Designing a minibinder for an M23 family metallopeptidase

A phenylalanine juts from a strand of the target, an M23 family metallopeptidase from Chloroflexia, among loops bearing polar side chains and two consecutive prolines. The starting design for this site is a three-helix minibinder of 68 residues. All structures here are computed models, and the binding outcomes are predictions drawn from them rather than measurements.

Target sequence: MTATATATATATATATATATATEVPSSTATNAPRATPTSAQATLTAAPAAEPGSGPEPPAVAFTYVFPVQGAQVSYGASHHDYPATDIFCAQGSQFVAPTGGVVDFVSREDVWDPAADDPAVRGGIAVAMVGDDGVRYYGSHLSAVADGIAPGVRVVTGQLLGLTGKSGNARSTPPHLHFGISHPTAADDWQVRRGEVSPYPYLKAWQRGENITPALP

Starting binder: QQSDEEIEEAASYIETAEDYERKMRKMFDPLIREAREAGEEEQARQFERMKQQWLRQGRRIFRRRAQQ

Predicted structure:
Amino acid sequence: MTATATATATATATATATATATEVPSSTATNAPRATPTSAQATLTAAPAAEPGSGPEPPAVAFTYVFPVQGAQVSYGASHHDYPATDIFCAQGSQFVAPTGGVVDFVSREDVWDPAADDPAVRGGIAVAMVGDDGVRYYGSHLSAVADGIAPGVRVVTGQLLGLTGKSGNARSTPPHLHFGISHPTAADDWQVRRGEVSPYPYLKAWQRGENITPALP
Amino acid sequence: QQSDEEIEEAASYIETAEDYERKMRKMFDPLIREAREAGEEEQARQFERMKQQWLRQGRRIFRRRAQQ
Repeated sequence: MTATATATATATATATATATATEVPSSTATNAPRATPTSAQATLTAAPAAEPGSGPEPPAVAFTYVFPVQGAQVSYGASHHDYPATDIFCAQGSQFVAPTGGVVDFVSREDVWDPAADDPAVRGGIAVAMVGDDGVRYYGSHLSAVADGIAPGVRVVTGQLLGLTGKSGNARSTPPHLHFGISHPTAADDWQVRRGEVSPYPYLKAWQRGENITPALP
Repeated sequence: QQSDEEIEEAASYIETAEDYERKMRKMFDPLIREAREAGEEEQARQFERMKQQWLRQGRRIFRRRAQQ
């Protein structure tokens, strides 16, 4: 079976935090022009019989990526104080979207952070994480809301709304931002890894340029 | 406007102007420093403008609180 749904979101930068769903054109891996068709979908429409000698190598899976904040002007840098992550400054209520297709694995709908206790497991406040089909976990926190229908086990497509950005958790007294983390998809409750393991910065820059670069996990 | 409301809300969680300024410097100064060290002057200016906006508005808010 061929999955053909691909979304490409167009970000519109404004001074106003307006979440606008943008119609996305289909995005498909592009075959080389002039080449004979070499990337057939031969193996997925029927179980191939074992062939003596060699079977064809499966087609390379192309993942599509979008910048995880849409509909707002953003500012972000490489530095994060405690562990690899990126704070993406943007107006409260901006769209946090799935950077690629995958499955949601963690949702927090309540901001229970207490500054006196300062429990690191809940510093993010309202948050969503997902495991991409690329095998990478993507995490966004300090949200103001989780989108309707987003729950652990739910499949999402590239550019699908996960929530609205904000200042929840220990960000309540800072400029609004999305805390964005990239990590190995360990257990969903493994907050120490989930919050960030690999710097998102080079991937954010690439995705902002429209380049489909898959994060490398060490 | 929206950024003024955001700054007022953030400041409502902080008791003193000194703590507010320390928090803003801790957040922005590393970003500004690293952008300058990388030669990314436009990015550094952008973070500096954000920092100064939040510091100016914070000073205004805390001065008003001291007079109440």

Each variant is made from the baseline, the best design so far, and compared with it. Residues named with numbers up to 68 are the binder's; higher numbers are the target's.

The first variant combines Glu9→His and Met50→Gln. Glu9, in helix 1, grazes target Gln92 and Lys167, while Met50, in helix 3, rests on Phe89, the strand's phenylalanine. Is this variant predicted to bind more strongly than the starting design?

Prediction: No, far more weakly. His9 hydrogen-bonds to Lys167 and Gln50 to Ser75, but the Phe89 contact goes, as do hydrogen bonds from Glu40 and Gln46. The new polar contacts may be poor compensation for nonpolar packing against the ring.

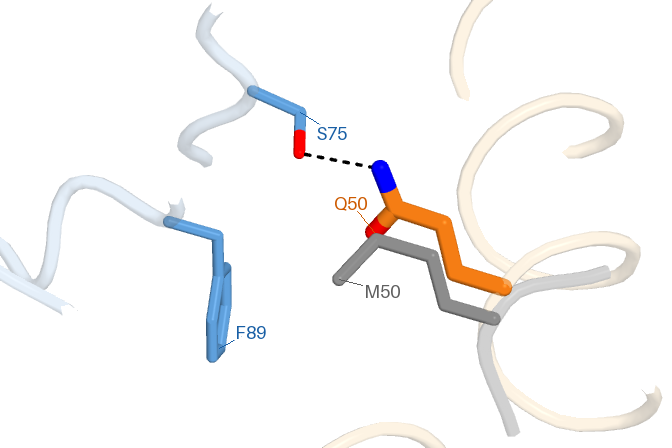
Met50→Gln near target Ser75 and Phe89, with the old side chain gray, the new one orange and target residues blue. Each close-up shows one of several predicted models, with close polar atoms joined by dashes; the text follows the consensus of the predictions, so the two can differ.

Glu6→Asp and Ala10→Thr both alter helix 1. Glu6 touches target Pro176 and has a backbone hydrogen bond with Lys167; Ala10 lies against Ser173. Is the variant an improvement in modeled binding?

Prediction: Yes, an improvement, and both substitutions enter the baseline. Asp6 keeps Pro176 and hydrogen-bonds to Gln92, as Glu9 now does too. Thr10 fits against Ser173 and Thr174, bonding to Lys167 and the Thr174 backbone. Short polar side chains seem to suit these loops, though neither substitution can be credited alone.

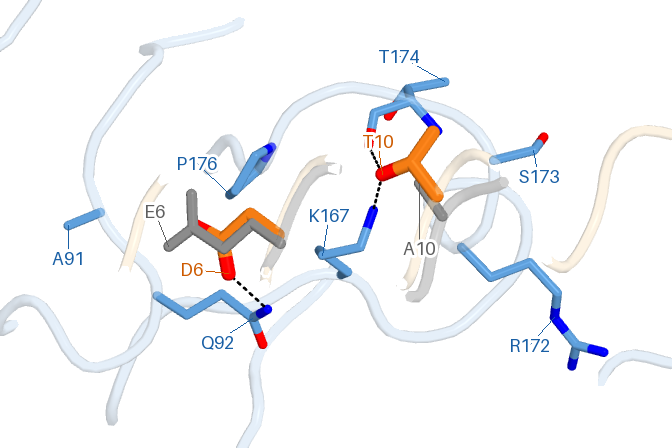
Glu6→Asp and Ala10→Thr with target Gln92, Lys167, Ser173, Thr174 and Pro176.

Next come Glu9→Tyr and Gln43→Met. Glu9 bonds to target Gln92 and leans on Lys167; Gln43, in helix 3, hydrogen-bonds to Tyr201 and the Tyr76 backbone. Does the variant retain less predicted affinity than the baseline?

Prediction: Yes, much less. Tyr9 touches Lys167 and Met43 touches Ser75, but neither preserves the hydrogen bonds, and Asp6 loses one to Gln92. Extra hydrophobic surface apparently cannot replace these polar links.

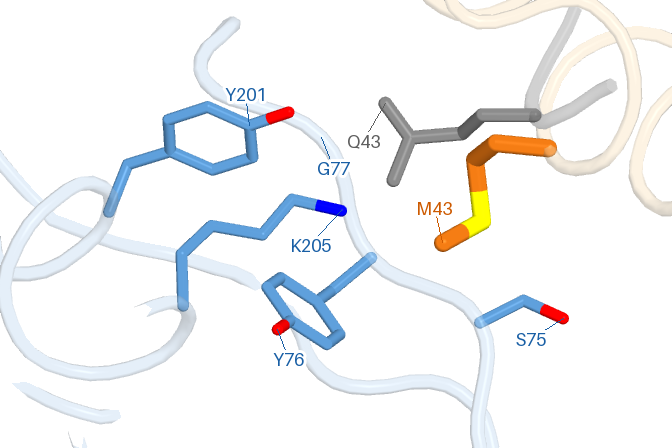
Gln43→Met beside target Ser75, Tyr76 and Tyr201.

Consider Met27→Ala with Glu40→Phe. Met27, in helix 2, spans target Phe89, Thr174 and Pro175, and the loop residue Glu40 hydrogen-bonds to Tyr201. Does the pair strengthen or weaken the modeled complex?

Prediction: It weakens it. Ala27 reaches only Pro175, Phe40 merely brushes Tyr201, and Lys23 loses a bond to Ser173. Alanine is probably too short to fill the space between strand and loop, although the lost bonds may also matter.

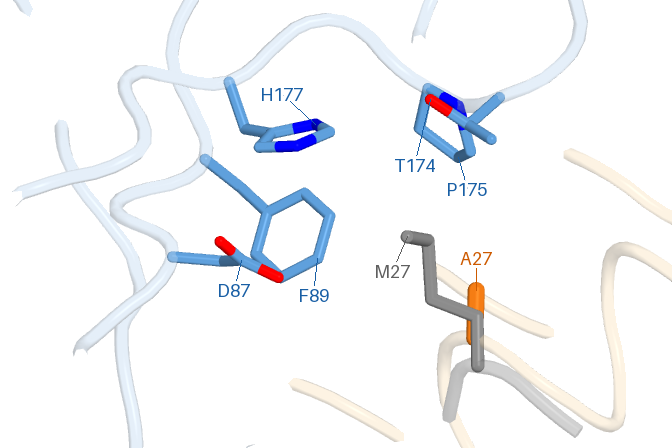
Met27→Ala with target Phe89, Thr174 and Pro175.

Another variant carries Ile14→Phe and Leu31→Arg. Ile14, in the loop after helix 1, contacts target Ser173; Leu31, in helix 2, covers Gly77 and Phe89. Is it expected to be a stronger binder than the baseline?

Prediction: Yes, stronger, and both substitutions are kept. The binder shifts, with Phe14 against Ser173 and Arg31 lying on Phe89 while forming a salt bridge with Asp87. Lys23 lets go of Ser173. The broad ring at position 14 may cover the loop better, but its effect cannot be separated from those of the arginine and the shift.

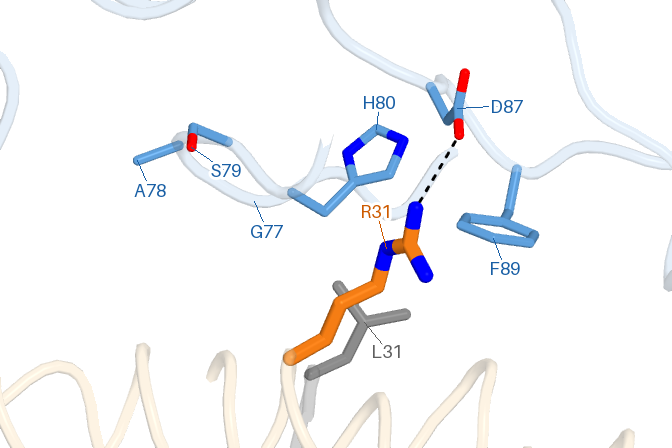
Leu31→Arg near target Gly77, Asp87 and Phe89.

Now take Phe14→Met and Met24→Arg. Phe14 sits on target Ser173, and Met24, in helix 2, on Pro175. Does this variant improve on the baseline's computed binding?

Prediction: No, it is a large step backward. Met14 has no lasting contact, and Arg24 exchanges Pro175 for a hydrogen bond to the Ser173 backbone. Asp6, Glu9 and Thr10 all lose hydrogen bonds, suggesting that nonpolar packing on this loop helps seat helix 1.

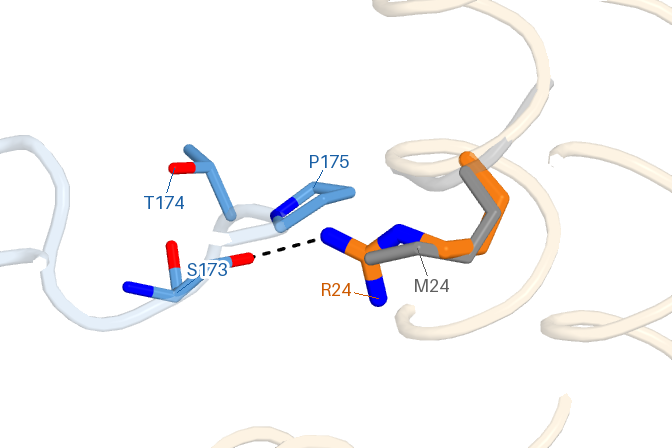
Met24→Arg alongside target Ser173, Thr174 and Pro175.

Glu40→Gly is paired with Met50→Glu. In the baseline, Glu40 bonds to target Tyr201 and Met50 meets Phe89. Is the variant expected to retain less affinity?

Prediction: Yes, it retains less. Gly40 makes no stable contact, and Glu50 hydrogen-bonds to Ser75 in place of touching Phe89. This echoes Gln50 and suggests a preference for a nonpolar residue here, though glycine could also loosen the binder's loop.

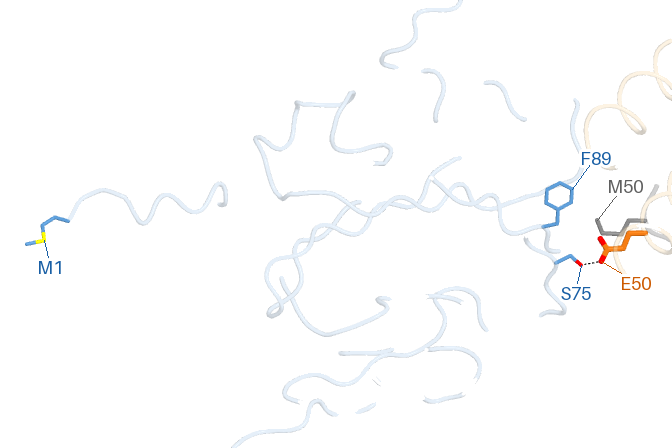
Met50→Glu with target Ser75 and Phe89.

Glu9→Ala and Phe14→Ala change a residue bonded to target Gln92 and another resting on Ser173. Do they strengthen or weaken the predicted complex?

Prediction: They weaken it greatly. The binder moves, Ala9 only skims Arg172, and Ala14 finds no steady partner. Asp6 also loses Pro176 and the Gln92 backbone. Methyl groups presumably lack the reach to hold this end of the binder in place.

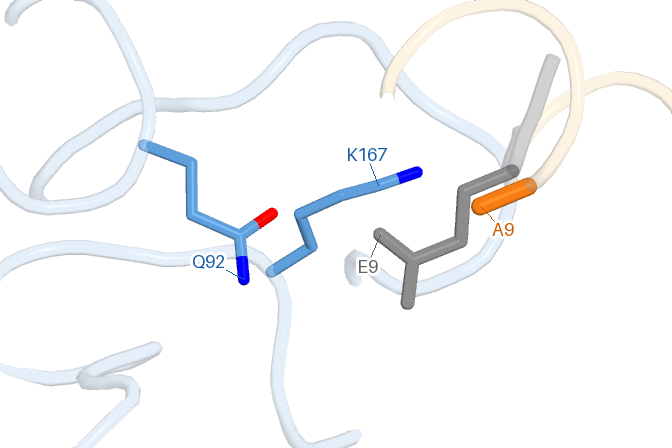
Glu9→Ala near target Gln92 and Lys167.

The next substitutions are Asp6→Arg and Arg31→Glu. Asp6 bonds to the side chain and backbone of target Gln92 and touches Pro176; Arg31 pairs with Asp87 and contacts Phe89. Is this a stronger binder in the model?

Prediction: No, a weaker one. The binder repositions. Arg6 still touches Pro176 and bonds to Gln92, but not to its backbone, and Glu9 loses its own Gln92 bond. Glu31 sits near the similarly charged Asp87. Disruption around Gln92 is a plausible cause; the pair does not reveal whether the charge reversal at 31 costs anything.

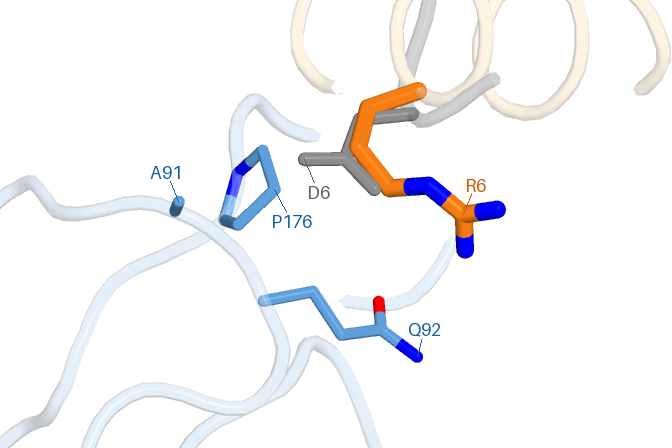
Asp6→Arg beside target Ala91, Gln92 and Pro176.

Gln46→Leu and Trp54→Met both fall in helix 3, where Gln46 hydrogen-bonds to target Ser75 and Trp54 lies across Pro175 and Pro176. Is the variant a predicted improvement?

Prediction: No, a major setback. Leu46 scarcely meets the Ser75 loop, and Met54 reaches only Pro175. Glu34 gains contact with Ser79 and Glu40 a salt bridge with Lys205, but Asp6 and Glu9 lose bonds to Gln92. Methionine probably cannot match the wide, flat face that tryptophan offers the prolines.

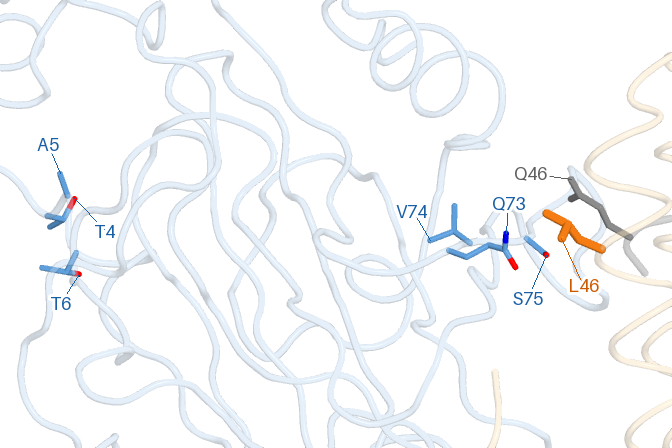
Gln46→Leu with target Gln73, Val74 and Ser75.

In the same helix come Glu42→Leu and Gln46→Glu. Glu42 has no persistent target contact, while Gln46 bonds to Ser75. Does this variant hold less computed affinity than the baseline?

Prediction: No, about the same, and the baseline stays. Leu42 remains free of the target, and Glu46 only grazes Ser75. That hydrogen bond therefore seems dispensable, which points toward Trp54→Met as the larger problem in the previous variant.

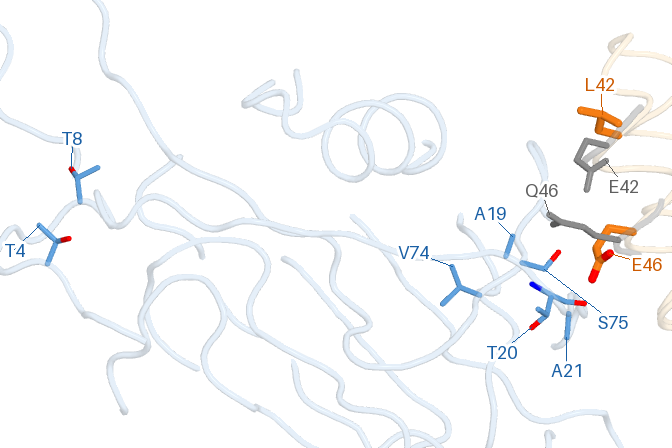
Glu42→Leu and Gln46→Glu, shown with target Val74 and Ser75.

Glu9→Lys accompanies Trp54→Phe. Glu9 bonds to target Gln92, and Trp54 covers both prolines. Is the modeled complex strengthened or weakened?

Prediction: Weakened. Lys9 makes only glancing contact with Gln92 and Lys167, and Phe54 keeps Pro175 but misses Pro176. The lost hydrogen bond, the smaller ring or both could be responsible.

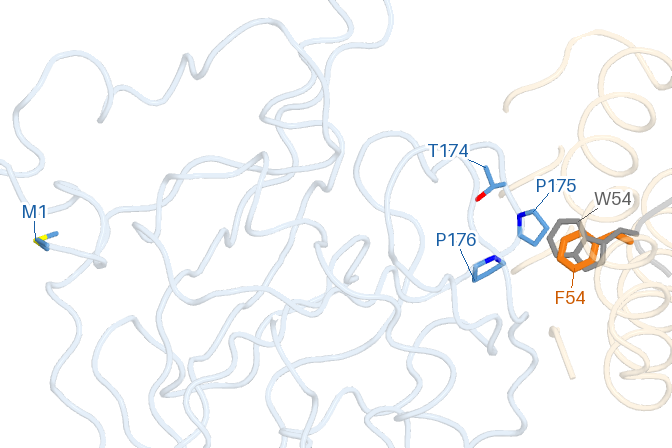
Trp54→Phe near target Thr174, Pro175 and Pro176.

Take Tyr13→Glu together with Arg31→Glu. Tyr13, in helix 1, lies against target Arg172 and Ser173; Arg31 contacts Phe89 and forms the Asp87 salt bridge. Is the variant predicted to bind more strongly than the baseline?

Prediction: Yes, more strongly, and both substitutions carry forward. Glu13 keeps the same neighbors, and Glu31 rests on Phe89 despite the nearby negative charge of Asp87. Gln43 takes over from Glu40 in bonding to Tyr201, and Gln46 bonds to the Val74 backbone. Glu13 may complement the positive Arg172, but no salt bridge appears, and the contacts do not fully explain the gain.

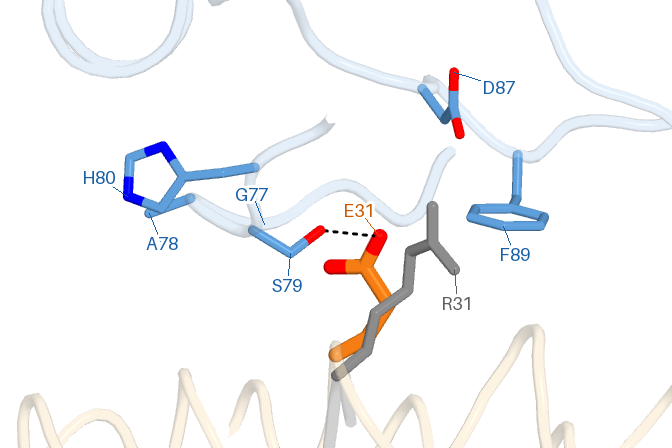
Arg31→Glu with target Ser79, Asp87 and Phe89.

Glu34→Gln is combined with Trp54→Met. Glu34, in helix 2, lightly brushes target Ala78, Ser79 and His80, while Trp54 spans the prolines. Is this an improvement in expected binding?

Prediction: No, a step backward. Gln34 settles against Ala78 and Ser79 and bonds to the latter's backbone, but Met54 again misses Pro176. Glu31 leaves Phe89, and Asp6 loses its Gln92 backbone bond. Reduced proline coverage is common to all these Trp54 replacements, making it a likely contributor.

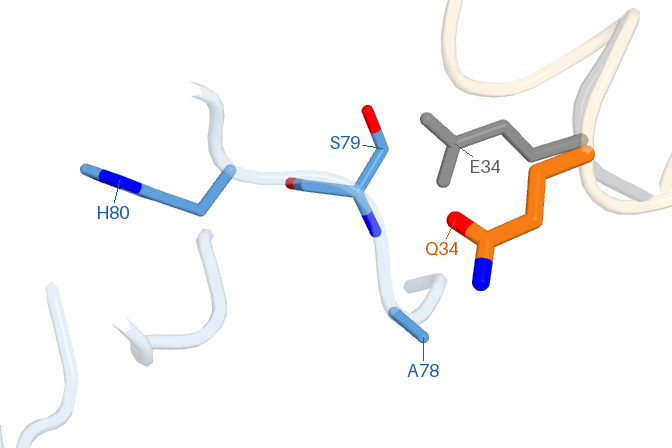
Glu34→Gln beside target Ala78, Ser79 and His80.

Asp6→Ala and Phe14→Lys come next. Asp6 engages target Gln92 and Pro176, and Phe14 rests on Ser173. Does the variant keep less predicted affinity than the baseline?

Prediction: Yes, far less. Ala6 hardly reaches the target, and Lys14 forms no lasting contact. Glu9 and Glu13 lose their hold too, although Lys23 picks up Ser173. Removing the carboxylate and the ring together appears to unseat much of helix 1.

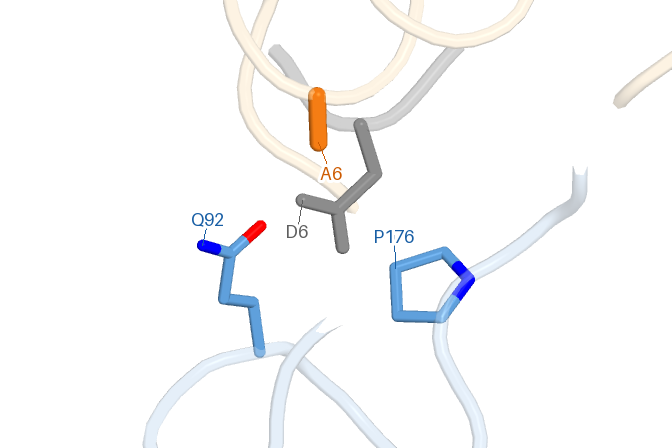
Asp6→Ala near target Gln92 and Pro176, with the old binder overlaid on the new pose.

Phe28→Leu and Phe47→Gly alter helices 2 and 3. Phe28 touches target Phe89 and Pro175; Phe47 touches Ser75, Tyr76 and Phe89. Does the pair strengthen or weaken the computed complex?

Prediction: It weakens it sharply. Leu28 keeps the same partners, but Gly47 is left with a faint touch on Ser75, and Asp6 loses its Gln92 bonds and Pro176 contact. The missing ring at 47 is the likelier cause, since glycine leaves a gap and tends to destabilize helices.

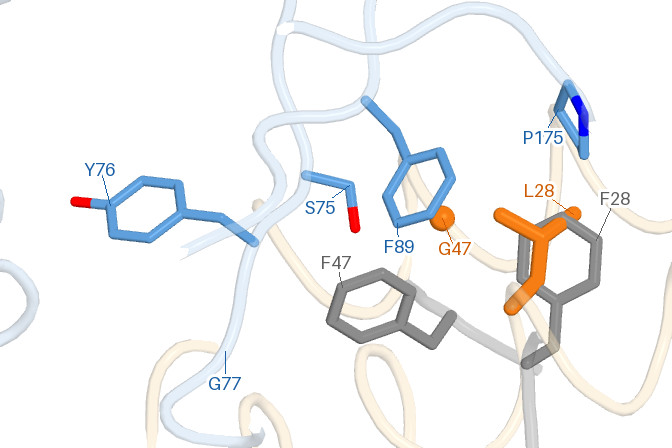
Phe28→Leu and Phe47→Gly with target Ser75, Tyr76, Phe89 and Pro175.

Consider Lys23→Leu with Glu40→Lys. Lys23, in helix 2, only skims target Ser173 and Thr174, as Glu40 does Tyr201. Is this variant expected to be a stronger binder?

Prediction: No, much weaker. Both new side chains sit more closely on those neighbors, but the binder shifts, and hydrogen bonds from Asp6 to Gln92 and from Gln46 to Val74 and Ser75 disappear. Closer local packing may come at the expense of the overall fit.

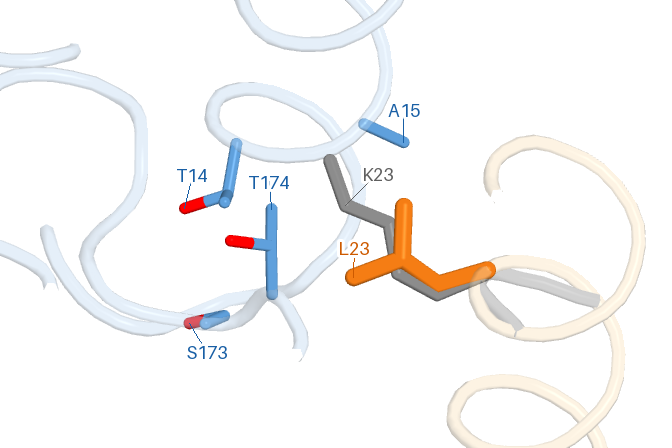
Lys23→Leu near target Ser173 and Thr174, with the old binder overlaid on the new pose.

The best design overall is the baseline established by Tyr13→Glu and Arg31→Glu. Relative to the start, it carries Glu6→Asp, Ala10→Thr, Tyr13→Glu, Ile14→Phe and Leu31→Glu. It is predicted to bind far better, and its interface is modeled with confidence.

Final binder: QQSDEDIEETASEFETAEDYERKMRKMFDPEIREAREAGEEEQARQFERMKQQWLRQGRRIFRRRAQQ

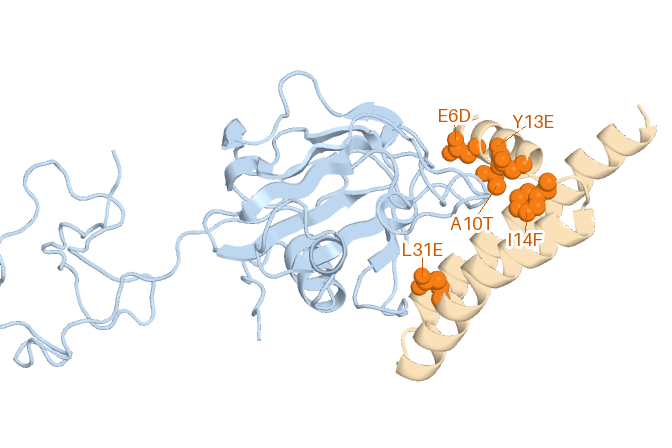
The final complex, with the target pale blue, the binder pale orange and side chains that differ from the start as orange spheres.

For this target, the predictions favor generous nonpolar cover over Phe89, Pro175 and Pro176. Binder Met24, Met27, Phe28, Phe47 and Met50 supply it, along with Trp54, whose large ring reaches both prolines. Beside that patch they favor polar residues on helix 1: Asp6 and Glu9 bonding to target Gln92, and Thr10 to Lys167 and the Thr174 backbone. The best design also places an aromatic Phe14 on Ser173, an acidic Glu13 by Arg172, and Gln43 within hydrogen-bonding reach of Tyr201 and Lys205. Positions 42 and 46 appear more tolerant, and position 31 needs no salt bridge with Asp87.

Because the substitutions come in pairs, each single-position preference is an inference. Taken together, the predictions argue against shrinking residues 27, 47 or 54, making 24 or 50 polar, removing the ring at 14, or giving up the acids at 6 and 9. They favor keeping the nonpolar patch and the Gln92 hydrogen bonds intact over adding contacts at the edges.